# Editing a minibinder against a RelE/ParE family toxin

A proline, set between a phenylalanine and a valine in a surface loop, was the most distinctive residue of this site. The target was a type II toxin-antitoxin system RelE/ParE family toxin from Alphaproteobacteria, and the binder had 91 residues. However plausible, all structures and binding effects here were predictions, not measurements.

Target sequence: MPEPELAFQVAFFATPNGNKPAWEFLKLLDKEDRSRVGFDLKRVQIGFPVGMPLCRPFGDGLYELRCSLPSKREARLLFFVFEDTLIIVSGFIKKTQKTPEQELQKARERKKEFLSNTSKE

Starting binder: MSRERRRRLLFARNLAREAGSPETALRILELIAELGLTSARRLFRAYQRFADEWVRSARERGDEDEDRSENGIAEAPEAFEEALREEAERQ

Modelled complex:
Amino acid sequence: MPEPELAFQVAFFATPNGNKPAWEFLKLLDKEDRSRVGFDLKRVQIGFPVGMPLCRPFGDGLYELRCSLPSKREARLLFFVFEDTLIIVSGFIKKTQKTPEQELQKARERKKEFLSNTSKE
Amino acid sequence: MSRERRRRLLFARNLAREAGSPETALRILELIAELGLTSARRLFRAYQRFADEWVRSARERGDEDEDRSENGIAEAPEAFEEALREEAERQ
Repeated sequence: MPEPELAFQVAFFATPNGNKPAWEFLKLLDKEDRSRVGFDLKRVQIGFPVGMPLCRPFGDGLYELRCSLPSKREARLLFFVFEDTLIIVSGFIKKTQKTPEQELQKARERKKEFLSNTSKE
Repeated sequence: MSRERRRRLLFARNLAREAGSPETALRILELIAELGLTSARRLFRAYQRFADEWVRSARERGDEDEDRSENGIAEAPEAFEEALREEAERQ
């Protein structure tokens, strides 16, 4: 079955210990919710740049993928773009109208760590 | 057609979709061609600069409403056009 043309690849940020926070978040979702996130992520891979309601910019090169899940919950994946790859740095279920500042701060630090490590290589 | 040229065309199409109207989309595509922005990477850098400034400007206004952050280009096409020009000057 032919795949649509993808403008971007996807990779999940790994901590120095090898942990992948956003990947671990996805594993906690049931199969239907996880499949929806995968579908929406592919929409970003094809259509980025894309704005609301699918993606929201947060400044400093950070973006938020917004998923309405079959379980009636709202998932968020924070990411940045490096070369032709979307680097997913966090995932969470939205519990308030605003994205938690703690999640944004973690995403900024993970982006900084990623860029520091790739420049050494 | 090369993979890199195809990626550029896809990225330009996606930007034009975000313009919100056929008139603005055409103006953006014509500007990209006029400026000689021939790579997806350069188009992405222009978009990212625009998006970062969009967020900065909204913060200065105290606008935290998630629903006000529509597609950005449609709301401020001249700002995106300026970001394209700034990217072209980076040669």

Binder helix 1 lay against the target's N-terminal stretch and its Pro49 loop. Helix 3 covered target Pro57 through Tyr63, and the following binder loop reached target Arg56. Each design was made from the parent sequence, meaning the best binder so far.

## Helix 3 and the following loop

Design 1 changed alanine 51 to serine and aspartate 52 to asparagine. Binder Ala51 had rested on target Pro57, while Asp52 had hydrogen-bonded to the backbone of target Asp60 and Gly61. For binding to the target, the pair was predicted to be unfavorable, and it was dropped. Ser51 bonded to target Tyr63, and Asn52 kept the backbone bonds. Lost proline packing or weaker bonds from a neutral amide could have been responsible.

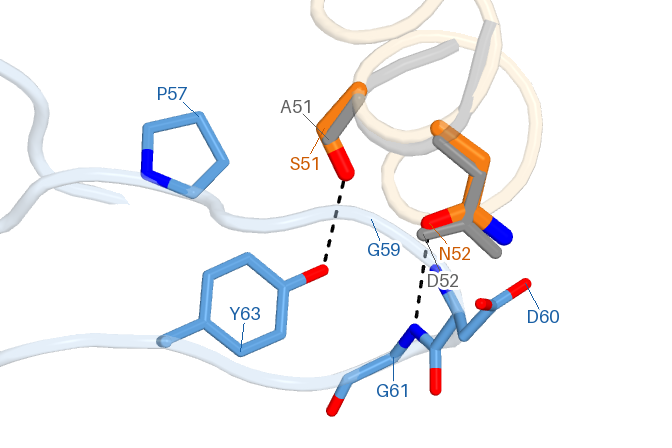
Alanine 51 to serine and aspartate 52 to asparagine, with old side chains gray, new ones orange, and target Pro57, Asp60, Gly61 and Tyr63 blue. These views use one predicted model apiece and draw its polar contacts as dashes; the text goes by what most predictions agree on, which may be fewer bonds.

Design 2 changed glutamate 70 to serine, at a loop position that had only grazed target Met52. Once the edit was introduced, the binder was predicted to be neither appreciably tighter nor weaker, and the parent sequence stayed. Serine was just as peripheral, suggesting that the acid had contributed little.

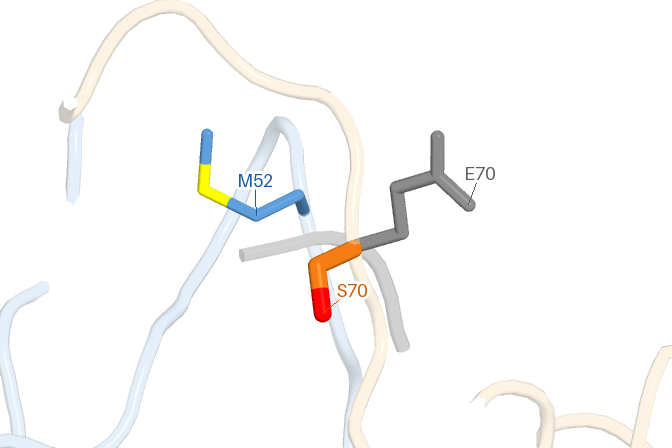
Glutamate 70 to serine, beside target Met52.

Design 3 changed the same barely engaged glutamate 70 to asparagine. In this variant, predicted recognition of the target was about equal to that of the parent sequence, which was retained. Asparagine also merely brushed target Met52, so the position seemed indifferent among these polar residues.

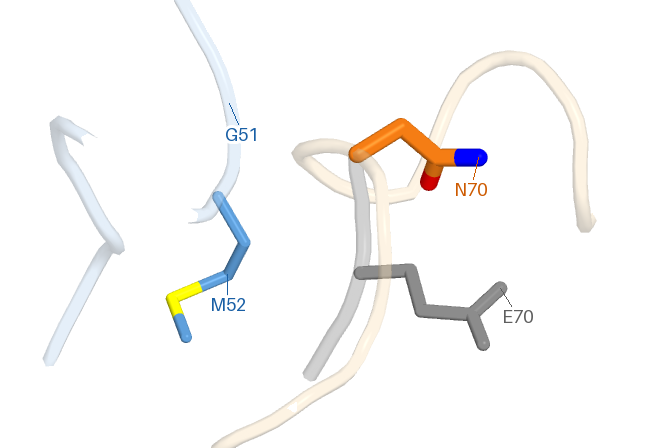
Glutamate 70 to asparagine, near target Gly51 and Met52.

Design 4 changed valine 55 to alanine, where valine had covered target Pro57, Phe58 and Gly59. The computed expectation was that the edit strengthened binding, and it was carried forward. Ala55 gave up the glycine contact, but binder Arg59 no longer sat close to target Arg108, and binder Arg3 gained a salt bridge to target Asp84. The benefit may have come from these indirect electrostatic changes.

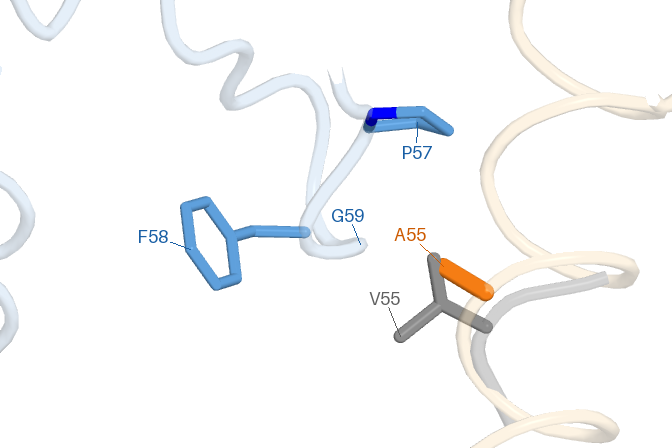
Valine 55 to alanine, against target Pro57, Phe58 and Gly59.

## The nonpolar patch and its margins

Design 5 changed phenylalanine 11 to leucine, phenylalanine 44 to valine, alanine 55 back to valine and alanine 76 to asparagine. Binder Phe11 had touched target Phe8 and Pro49, and binder Phe44 target Phe48 and Val81. Ala55 had met target Pro57 and Phe58, while Ala76 had no lasting partner. When these edits entered the parent sequence, predicted binding improved, and all were kept.

Leu11 and Val44 both met target Phe8, Val44 retained target Val81, Val55 regained target Gly59, and Asn76 stayed free. Smaller aliphatic side chains may have fitted around the target's ring better than aromatic ones, although no edit was isolated.

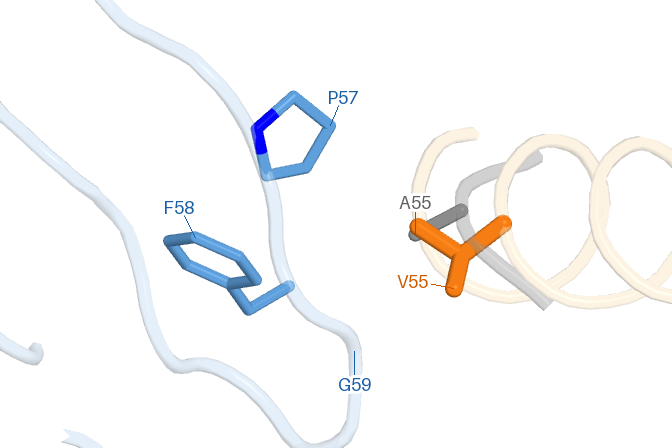
Alanine 55 to valine, against target Pro57, Phe58 and Gly59.

Design 6 changed leucine 15 to glutamate, where leucine had leaned on target Pro49. Much weaker binding was computed, and the edit was discarded. Glu15 found no stable partner, and binder Arg6 lost its salt bridge to target Glu5. The nonpolar proline ring probably offered nothing to repay stripping water from a carboxylate.

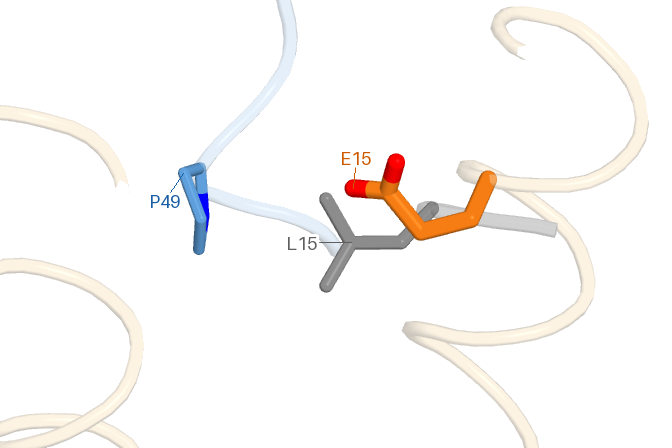
Leucine 15 to glutamate near target Pro49, with the old binder laid onto the new pose.

Design 7 changed leucine 15 to proline, arginine 17 to lysine, aspartate 52 to glycine and serine 69 to alanine. Leu15 had touched target Pro49, and Ser69 had skimmed target Met52. Arg17 had bonded to the target backbone at Gly47 and Pro49, and Asp52 to that of target Asp60. The combination was predicted to be strongly unfavorable and was rejected.

Pro15 and Ala69 kept similar contacts, but Lys17 and Gly52 lost the backbone bonds. Proline and glycine also tend to destabilize helices, so both bonding and helix stability may have suffered.

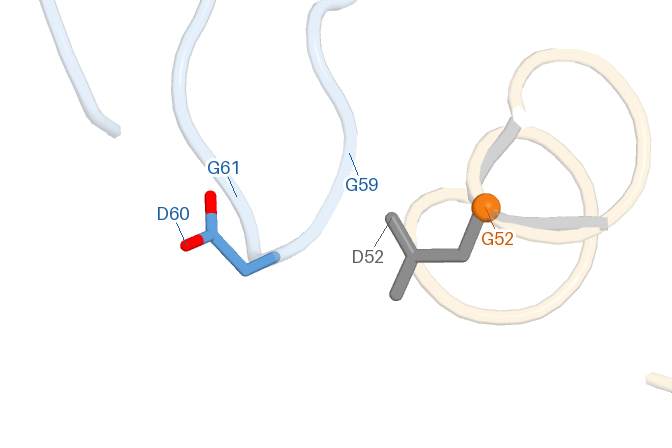
Aspartate 52 to glycine, beside target Gly59, Asp60 and Gly61.

Design 8 changed valine 44 to leucine, where valine had sat against target Phe8 and Val81. With this edit, the modelled binder became neither clearly tighter nor weaker, so valine stayed. Leucine kept target Phe8 and traded target Val81 for Phe48, apparently an even exchange of nonpolar surface.

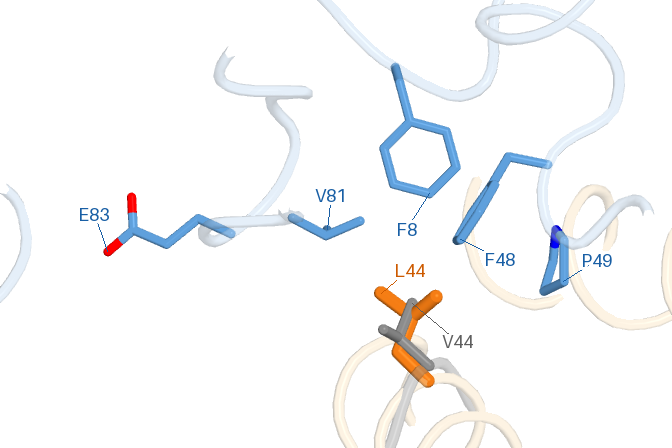
Valine 44 to leucine, among target Phe8, Phe48 and Val81.

Design 9 changed leucine 10 to isoleucine, leucine 11 to arginine, tyrosine 47 to arginine and glutamine 48 to lysine. Leu10 had contacted target Glu5 and Ala7, and Leu11 target Phe8. Binder Tyr47 had covered target Phe48, Pro49 and Tyr63, and binder Gln48 target Gly61 and Tyr63. Predicted recognition was far poorer than in the parent sequence, which stood. The binder could not be placed reliably, so new contacts were unknown. Putting positive charges against an aromatic patch was a plausible cause.

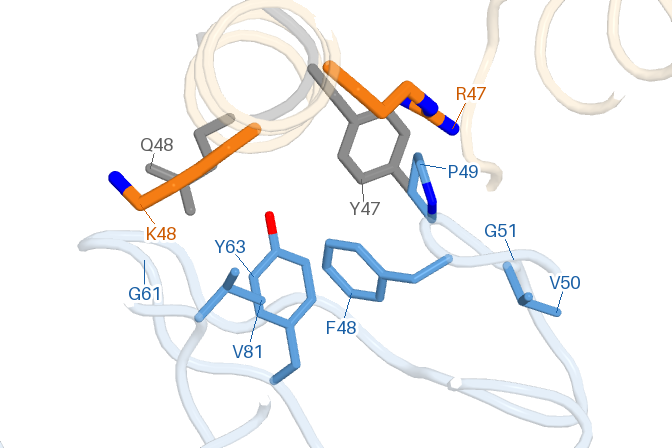
Tyrosine 47 to arginine and glutamine 48 to lysine, with target Phe48, Pro49, Gly61 and Tyr63.

Design 10 changed glutamate 18 to arginine, valine 44 to alanine, arginine 59 to lysine and arginine 68 to histidine. Glu18 had touched target Val50 and bonded to the backbone of target Gly51. Val44 had met target Phe8 and Val81, Arg59 had neighbored target Arg108, and Arg68 had grazed target Met52. The expectation was that these edits weakened binding, and none was kept.

Arg18 lay on target Pro49 without the hydrogen bond, binder Arg17 lost its backbone bonds, and Ala44 scarcely reached its partners. Lys59 and His68 changed little. Both the looser hold on the loop and the thinner packing could have contributed.

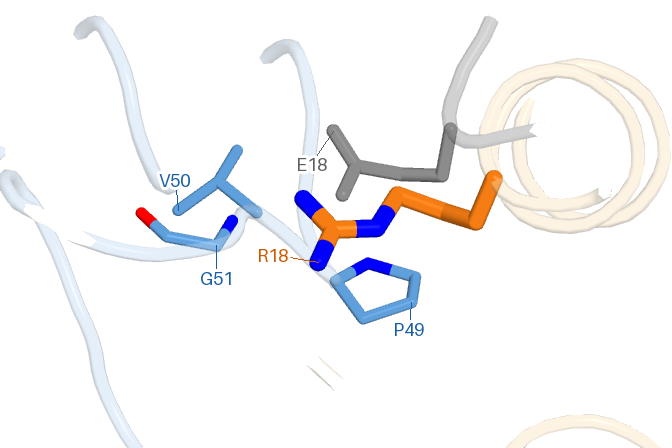
Glutamate 18 to arginine, beside target Pro49, Val50 and Gly51.

## The charged rim and the exposed backbone

Design 11 changed arginine 8 to tyrosine and glutamine 48 to arginine. Binder Arg8 had made no persistent contact, while Gln48 had rested on target Gly61 and Tyr63. When the pair was introduced, predicted binding improved, and this became the parent sequence. Tyr8 remained unengaged, whereas Arg48 formed a salt bridge with target Asp60 despite the nearby target Lys111. That bridge was the likeliest explanation, though the edits were not tested separately.

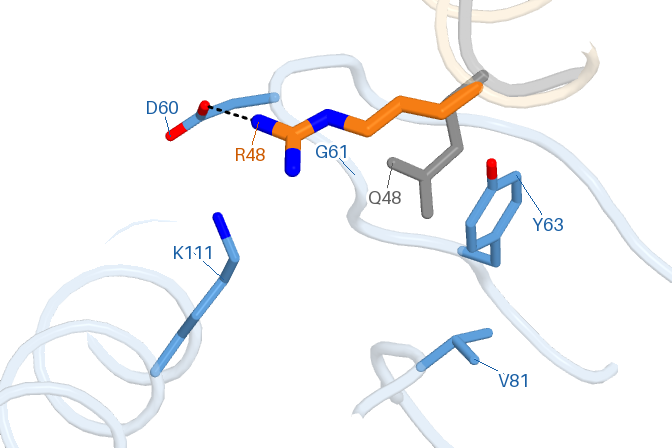
Glutamine 48 to arginine, near target Asp60, Gly61, Tyr63 and Lys111.

Design 12 changed asparagine 14 to phenylalanine and glutamate 66 to arginine. Asn14 had hydrogen-bonded to the backbone of target Ile46, Gly47 and Phe48, while binder Glu66 had only brushed target Arg56. The computed result was much weaker binding, and both edits were dropped. The binder shifted, with Phe14 lying on target Pro49 and Val50 and binder Arg66 bonding through its backbone to target Arg56. A phenyl ring could not replace the amide's hydrogen bonds, which probably helped dislodge helix 1.

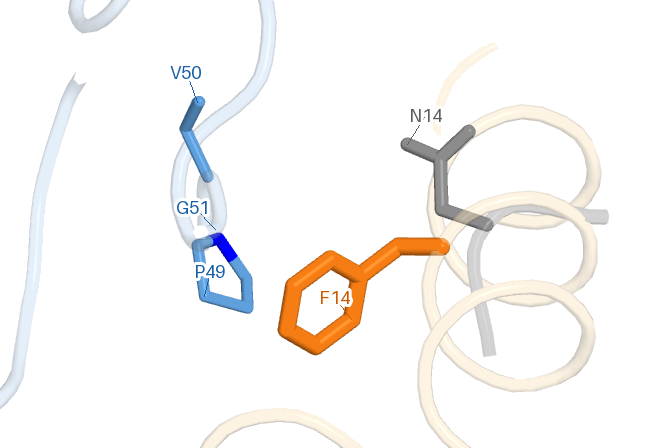
Asparagine 14 to phenylalanine near target Pro49, Val50 and Gly51, with the old binder laid onto the new pose.

Design 13 changed arginine 3 to tyrosine and arginine 13 to tryptophan. Arg3 had formed a salt bridge with target Asp84, and Arg13 had bonded to the backbone of target Ile46. The predicted effect on binding was unfavorable, so both arginines stayed. Tyr3 offered target Asp84 only a hydrogen bond, Trp13 found no steady partner, and binder Arg17 lost part of its hold. Flexible, charged donors seemed to suit this rim better than aromatic rings.

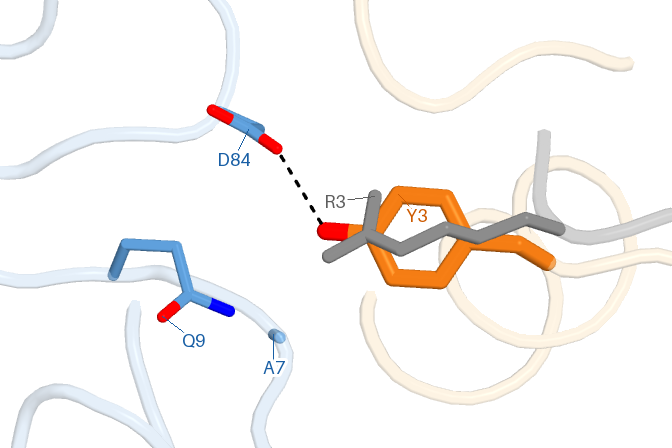
Arginine 3 to tyrosine, near target Ala7, Gln9 and Asp84.

Design 14 changed leucine 10 to methionine, where leucine had lain along target Glu5 and Ala7. Once edited, the binder was predicted to hold about as tightly as before, and leucine was retained. Methionine additionally reached target Leu6, but either side chain apparently covered this stretch adequately.

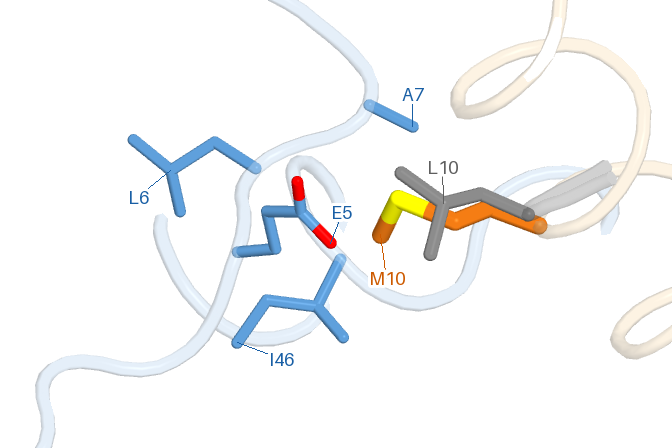
Leucine 10 to methionine, along target Glu5, Leu6 and Ala7.

Design 15 changed leucine 10 to threonine, asparagine 14 to glutamine, arginine 48 to lysine and aspartate 52 to alanine. Leu10 had touched target Glu5 and Ala7, and Arg48 had paired with target Asp60. Asn14 had bonded to the target backbone from Ile46 to Phe48, and Asp52 to that of target Asp60 and Gly61. In this variant, modelled recognition was far poorer than in the parent sequence, which remained.

Thr10 kept only target Ala7, and Gln14 bonded to the backbone of target Pro49 instead. Lys48 made no salt bridge, and Ala52 and the unedited Arg17 lost their backbone bonds. Disturbing polar anchors on both helices probably explained the size of the loss.

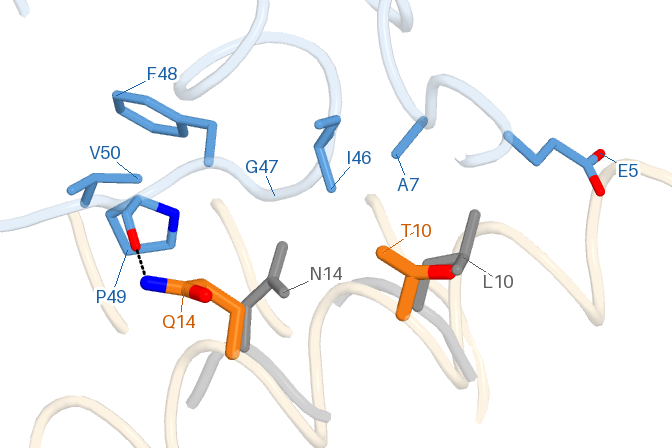
Asparagine 14 to glutamine and leucine 10 to threonine, with target Glu5, Ala7 and Ile46 through Val50.

Design 16 changed leucine 10 to valine, tyrosine 47 to valine, glutamate 64 to tyrosine and glutamate 66 to alanine. Leu10 had met target Glu5 and Ala7, and Tyr47 target Phe48, Pro49 and Tyr63. The backbone of binder Glu64 had bonded to target Arg56, which binder Glu66 hardly reached. When these edits were introduced, predicted binding declined, and they were set aside.

Val10 lost target Ala7, Val47 lost target Tyr63, and Ala66 was unengaged. Tyr64 gained contacts along target Arg56, Pro57 and Phe58, but these perhaps failed to offset the reduced packing by the helices.

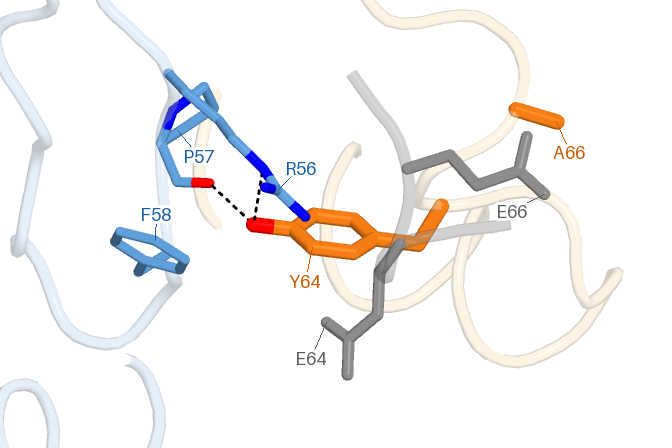
Glutamate 64 to tyrosine and glutamate 66 to alanine near target Arg56, Pro57 and Phe58, with the old binder laid onto the new pose.

## The whole interface

Design 11 was the best overall, with predicted binding far better than that of the starting binder. It carried Tyr8, Leu11, Val44, Arg48 and Asn76.

Final binder: MSRERRRYLLLARNLAREAGSPETALRILELIAELGLTSARRLVRAYRRFADEWVRSARERGDEDEDRSENGIAENPEAFEEALREEAERQ

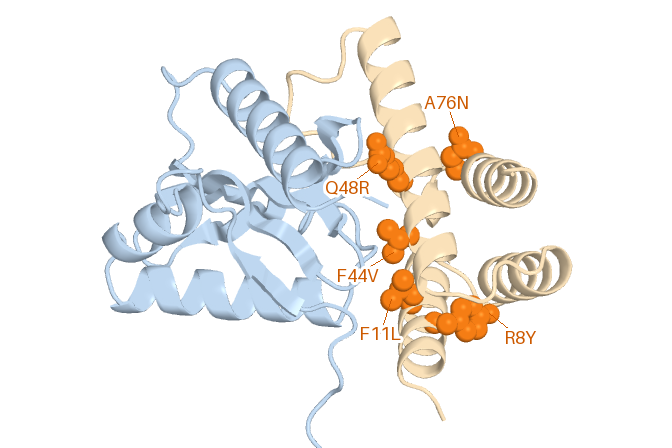
The final complex, with the target pale blue, the binder pale orange and side chains that differ from the start as orange spheres.

The predictions favored a binder that hydrogen-bonded to the target's loop backbones while covering the nonpolar surface between them. Binder Arg13, Asn14, Arg17 and Glu18 held the target's Pro49 loop. Binder Asp52 and Arg48 engaged the target's Asp60 turn, and Arg3 paired with target Asp84. For packing, the favored binder had leucines at 11 and 15, valine or leucine at 44, tyrosine at 47, and small nonpolar residues at 51 and 55. Position 10 accepted leucine or methionine, and position 70 tolerated the polar replacements tried.

The clearest predicted liability was an acid at binder position 15. Combined edits, with less certain attribution, also argued against charges at 11 and 47, proline or glycine within the helices, aromatic replacements for Arg3 and Arg13, and the tested substitutes for Asn14 and Asp52, even close chemical relatives.